Designing a minibinder for PrtN

A tryptophan on a helix near the start of the chain marks this site on the pyocin activator protein PrtN from Chromobacteriaceae. Every structure and effect described here is a prediction, with no binding measurements behind it.

Target sequence: MSKTEWLLMARYQTPSIPLATVCEEHFGLTEHEANRAASRNKLPVPTYRVGESKRSPRHIHINDLAALIDRRHAEAQRSWRTSQV

Starting binder: SLSYLYNLSLEDYKNLIAVIKNNITDDQIDEAAEFVDEITESLLAGASPSDRREIRREIRKFRRFIRRRRQ

Modelled complex:
Amino acid sequence: MSKTEWLLMARYQTPSIPLATVCEEHFGLTEHEANRAASRNKLPVPTYRVGESKRSPRHIHINDLAALIDRRHAEAQRSWRTSQV
Amino acid sequence: SLSYLYNLSLEDYKNLIAVIKNNITDDQIDEAAEFVDEITESLLAGASPSDRREIRREIRKFRRFIRRRRQ
């Protein structure tokens, strides 16, 4: 488990996080917008339904959210370092 | 670095300590110790007197855990 995963577990206390819980903070989307983006495969992380019904809530996994955060952090660092030539 | 997550509540801090203790591998001991010390320093800087006492209690327990794992 990475440092980012440790922090996500500390905050959300589950490895499978409801999309509705995180969509505003992590994607800047309302719940409705996030569900629409998920149905169109436009979110930057995979989503899955926790139940058998197609109406069951969407979740994301902390491994995928942590990887997204780390990738964006690494990209930001590279961009920042290039600007410091 | 994970500085964007420095606004941890005291509850989040306790949860972080517990998550680390329950999931750490031997090769992560030094990394975890440095990470928790960094978070603790940041949290103490903005903490109330009562929160500081509780944070210090938690970090003492965590450092004891780290020492035992290093043996």

Each round mutates the reference, the best binder so far. Mutations always belong to the binder.

1. Problem: V19 in the first helix rests against target W6 and M9, while E31 in the second forms a salt bridge with target K3. What follows from V19->P with E31->S? Solution: The variant is predicted to bind far more weakly, and no reliable pose emerges. Proline may distort the helix and serine cannot supply the charge, but their effects are not separable.

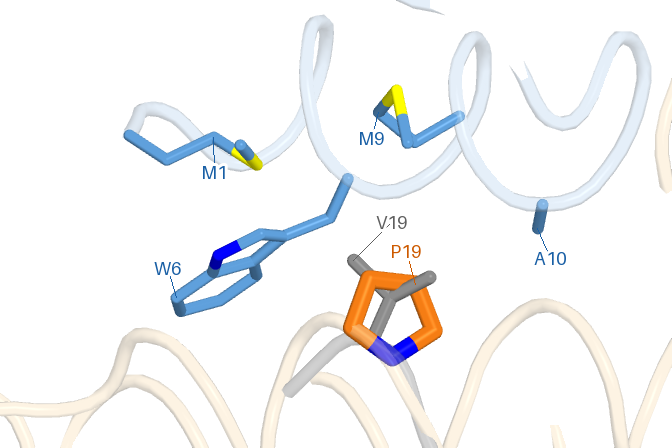
V19->P overlaid on the earlier pose near target M1, W6, M9 and A10, with the old side chain gray, the new orange and the target blue. Each close-up shows one of several predicted models, with close polar atoms joined by dashes; the text follows the consensus of the predictions, so the two can differ.

2. Problem: S3, in the opening loop, has no lasting target contact. What does S3->F do? Solution: Predicted binding is about the same. The ring finds no partner, and the loss of contacts from S1 to target H73 and L5 to target L7 appears to cost little.

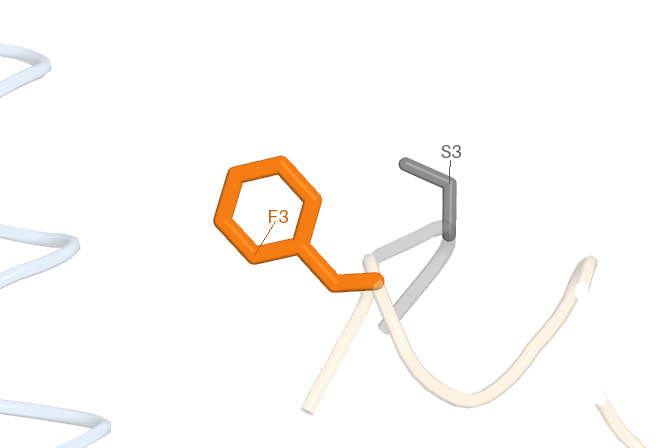
S3->F, with the old binder overlaid on the new pose and no target residue nearby.

3. Problem: L5 touches target L7, and F35 lies against target K3, W6 and L7. How do L5->N and F35->R fare together? Solution: They are predicted to destabilize the complex greatly, leaving its pose uncertain. Both replace hydrophobic groups with polar ones, and arginine beside K3 could add repulsion.

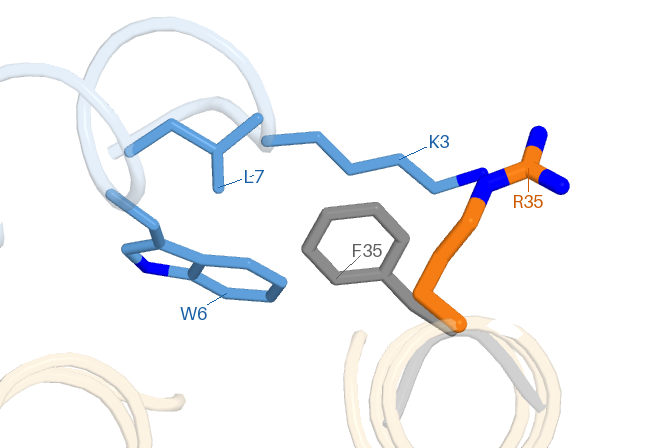
F35->R overlaid on the earlier pose beside target K3, W6 and L7.

4. Problem: Binder L8 contacts target L7, while N15 hydrogen-bonds to target Q13 and the backbone of target A10. What about L8->M with N15->D? Solution: This pair is predicted to bind more weakly. Both new residues only graze their partners. Aspartate cannot donate a hydrogen bond as asparagine does, which may contribute.

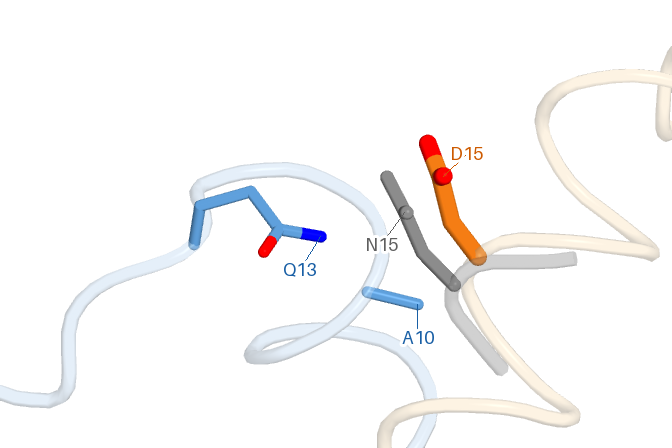
N15->D beside target A10 and Q13.

5. Problem: L2 leans on target L7. What happens with L2->N? Solution: Predicted stability hardly moves. N2 makes no lasting contact and S1 loses its bond to target H73, suggesting that this tip contributes little.

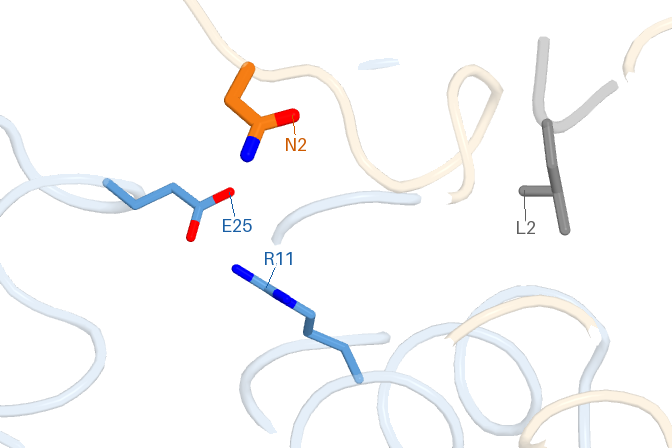
L2->N near target R11 and E25, with the old binder overlaid on the new pose.

6. Problem: L2 still meets target L7, and I24, between the helices, has no regular partner. What do L2->Y and I24->V bring? Solution: The variant is predicted to bind more tightly and becomes the reference. Y2 spans target K3 and L7, and V24 reaches target W6. Either could help by covering more nonpolar surface.

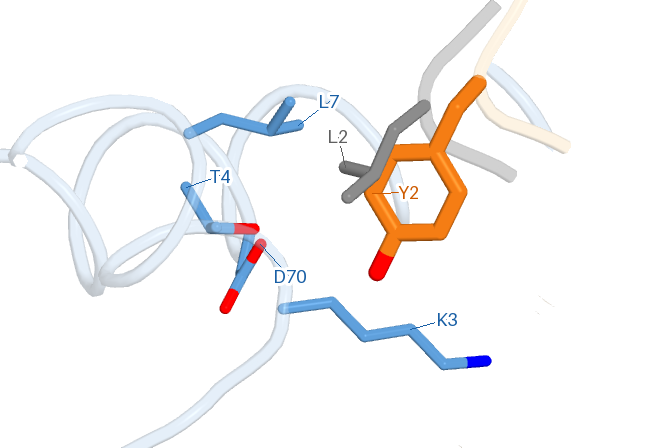
L2->Y among target K3, T4, L7 and D70.

7. Problem: Q28 touches target W6 and hydrogen-bonds to the backbone of target M1. How does Q28->E compare? Solution: It is predicted to destabilize the complex. Both contacts persist, so they do not explain the result; partly burying a charge may be costly.

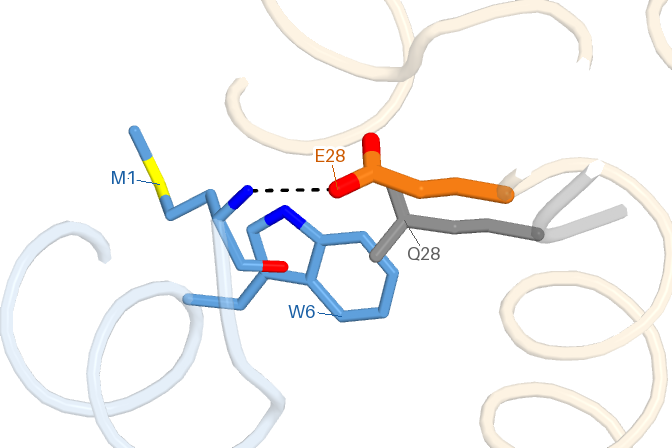
Q28->E beside target M1 and W6.

8. Problem: Neither S3 nor G46, in the second helix, engages the target. What comes of S3->F with G46->T? Solution: Binding is predicted to stay much as it is. Both positions remain out of contact, which probably explains their tolerance.

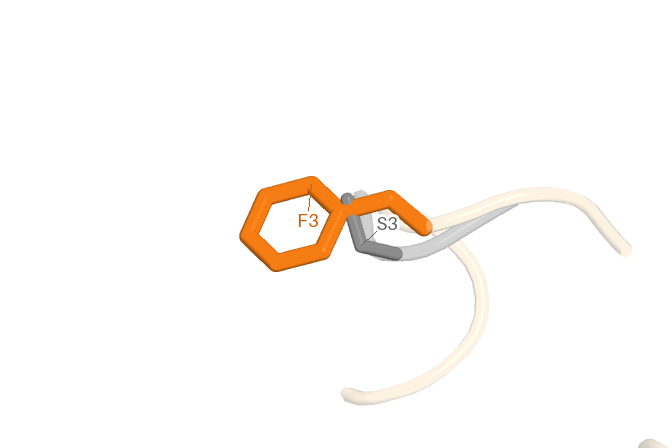
S3->F, with no target residue close enough to show.

9. Problem: Y2 covers target K3 and L7, while E11 has no steady partner. What is the effect of Y2->V with E11->Q? Solution: There is little predicted change. V2 just brushes L7 and Q11 stays unengaged. The ring seems dispensable, hinting that V24 mattered in round 6.

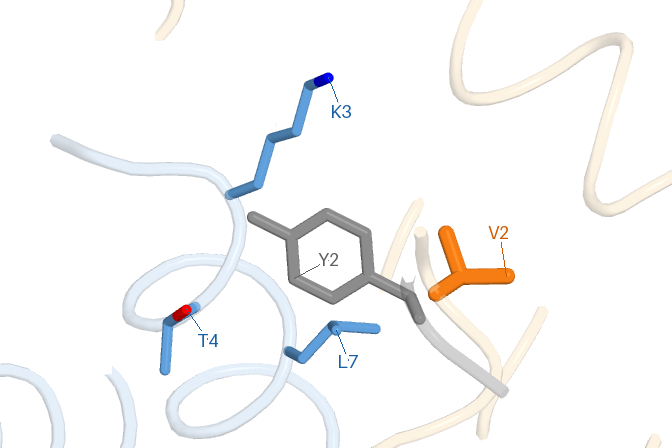
Y2->V near target K3, T4 and L7.

10. Problem: D12 forms a salt bridge with target R11. What does D12->E do? Solution: It is predicted to stabilize the complex and joins the reference. E12 keeps the bridge and also lies against the arginine. Its extra methylene probably lets the charges meet more comfortably.

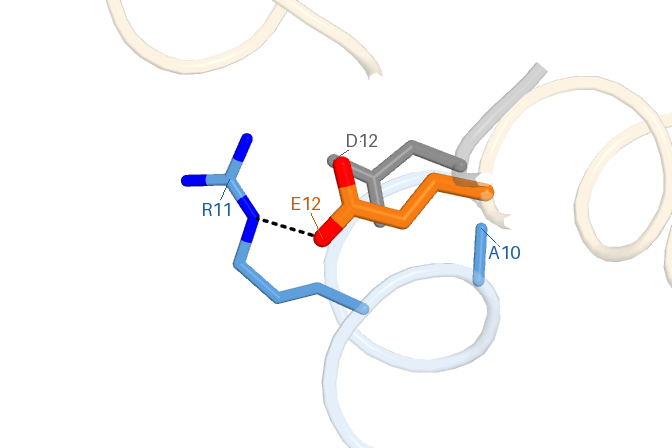
D12->E beside target A10 and R11.

11. Problem: Y2 now only skims target T4, D70 and H73, and N23 touches target M1. How does Y2->V fare with N23->L? Solution: The combination is predicted to bind more weakly. V2 meets target L7 and L23 keeps M1, but E31 loses its salt bridge, and E12 and N15 lose some packing. Round 9 casts suspicion on N23->L, without isolating it.

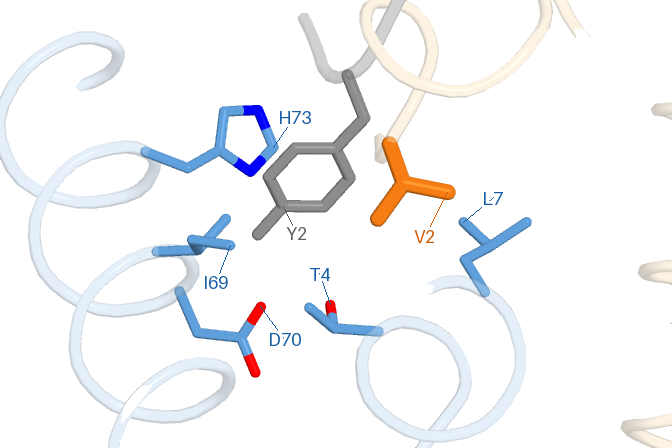
Y2->V near target T4, L7, I69, D70 and H73.

12. Problem: L16 nestles among target W6, L7 and A10. What follows from L16->V? Solution: This mutation is predicted to destabilize the complex severely. V16 retains only A10, and E12 and N15 also lose packing. The shorter side chain apparently leaves a gap in the hydrophobic center.

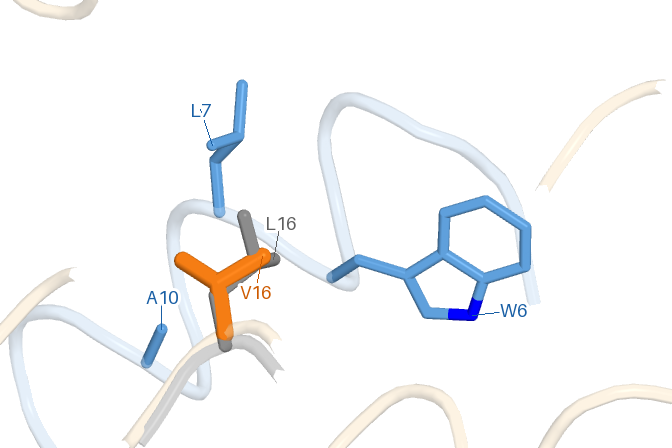
L16->V facing target W6, L7 and A10.

13. Problem: E12 lies along target R11 and pairs with its charge. What about E12->R? Solution: The binder is predicted to bind more weakly. R12 still touches R11, but two positive charges now sit together, so repulsion likely replaces attraction.

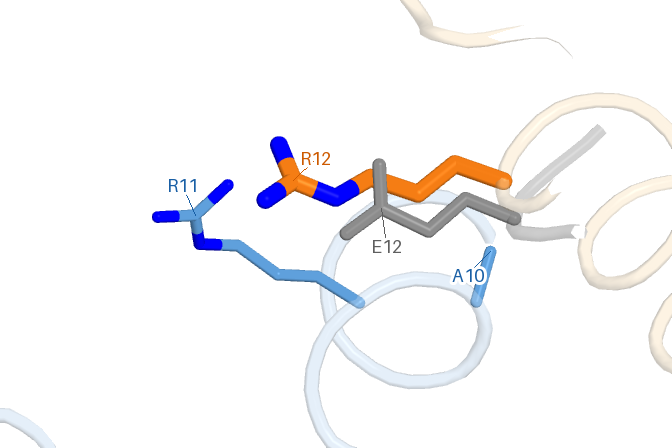
E12->R beside target A10 and R11.

14. Problem: Q28 still bonds to the backbone of target M1 and contacts target W6. What does Q28->L do? Solution: It is predicted to bind much more weakly. L28 loses the bond and W6, scarcely reaching M1, and N23 also leaves M1. Together with round 7, this suggests a need for a polar but uncharged side chain.

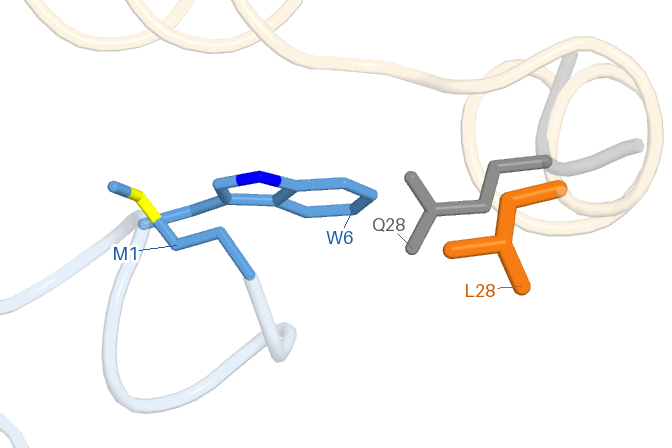
Q28->L near target M1 and W6.

15. Problem: N15 hydrogen-bonds to the backbone of target A10 and sits against A10 and Q13. How does N15->R compare? Solution: The two are predicted to bind about equally. R15 preserves these contacts, probably because arginine, unlike the aspartate of round 4, can also donate hydrogen bonds.

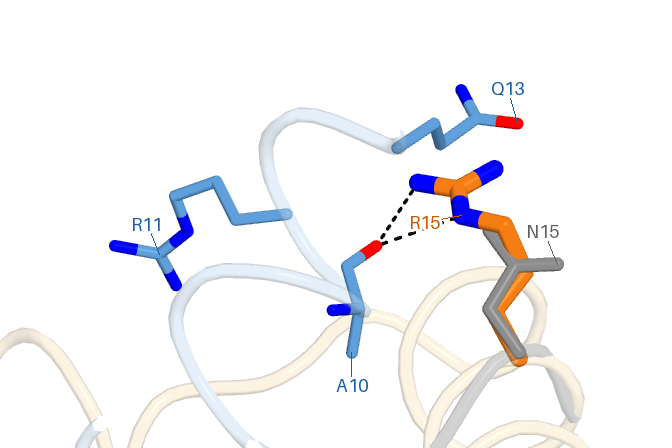
N15->R among target A10, R11 and Q13.

16. Problem: E31 pairs with target K3, and A32 sits against target W6. What comes of E31->D with A32->V? Solution: Together they are predicted to destabilize the complex sharply. D31 loses K3, although binder E38 picks it up. V32 still touches W6, but L16 leaves target L7. Shorter reach at 31, crowding at 32, or both may be responsible.

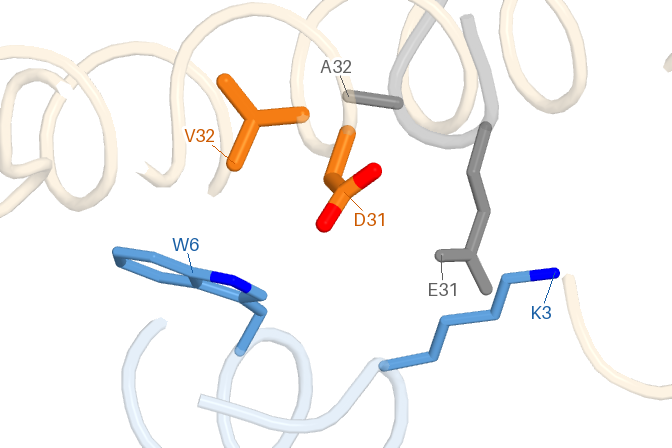
E31->D and A32->V beside target K3 and W6.

17. Problem: With E31 on target K3 and A32 on target W6, what do E31->Q and A32->D do? Solution: This variant is predicted to bind far more weakly. Q31 loses K3. D32 hydrogen-bonds to W6, but V24 loses W6 and L16 loses target L7. One new bond may not repay a broken salt bridge and a charge against the ring.

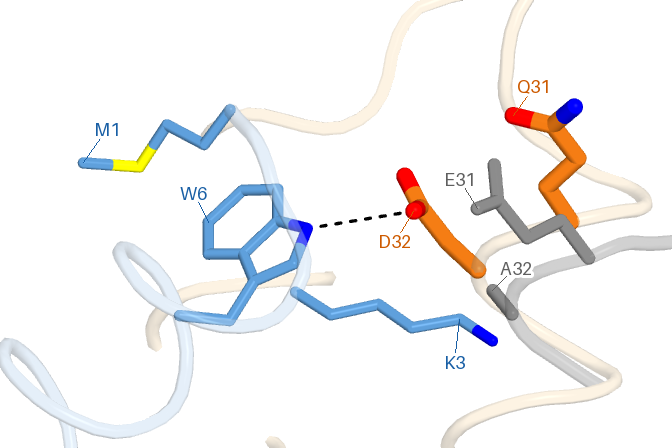
E31->Q and A32->D near target M1, K3 and W6.

18. Problem: Y4, in the opening loop, lightly brushes target E25 and H26. What happens with Y4->N? Solution: The mutant is predicted to bind more tightly and becomes the reference. N4 makes a backbone hydrogen bond with target R11, and L5 gains target L8 and R11. Removing the bulky ring may let the loop settle closer.

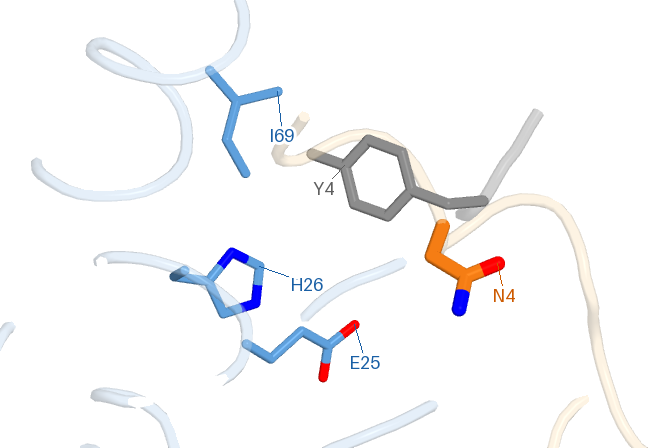
Y4->N near target E25, H26 and I69.

19. Problem: I20 presses against target W6. What is the effect of I20->M? Solution: It is predicted to destabilize the complex. M20 still touches W6, so the contacts offer no explanation; flexible methionine may fit less snugly.

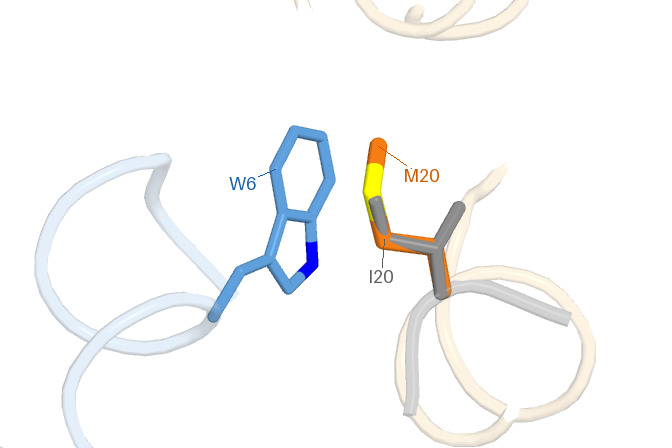
I20->M beside target W6.

The best design comes from round 18 and carries L2->Y, Y4->N, D12->E and I24->V. It is predicted, with a confident interface, to bind far more tightly than the starting binder.

Final binder: SYSNLYNLSLEEYKNLIAVIKNNVTDDQIDEAAEFVDEITESLLAGASPSDRREIRREIRKFRRFIRRRRQ

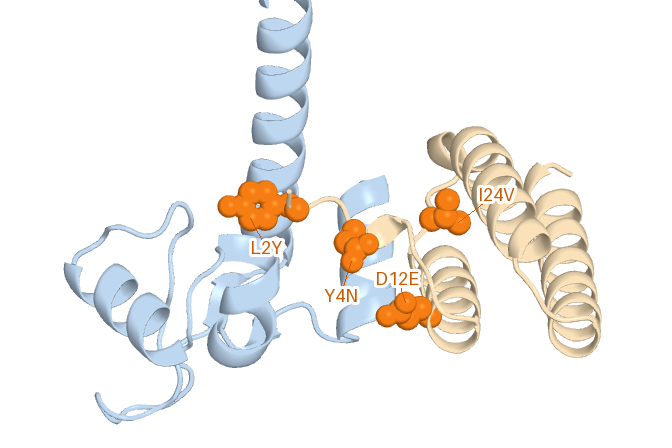
The final complex, with the target pale blue, the binder pale orange and the changed side chains as orange spheres.

The predictions favor a close hydrophobic fit around target W6 and L7, supplied by binder L16, V19, I20, V24, A32 and F35. Leucine at 16 and isoleucine at 20 have direct support, while the other four were changed only in pairs. Around this center, they favor glutamate at 12 for target R11, glutamine at 28 for the backbone of target M1 and, less certainly, glutamate at 31 for target K3 and a hydrogen-bond donor at 15 for target A10. Asparagine at 4 suits the loop beside R11, while positions 2 and 3 are tolerant.

The models argue against shortening L16, putting a positive charge at 12, or making 28 acidic or hydrophobic. The paired mutations also suggest avoiding proline at 19, bulk or charge at 32, and arginine at 35.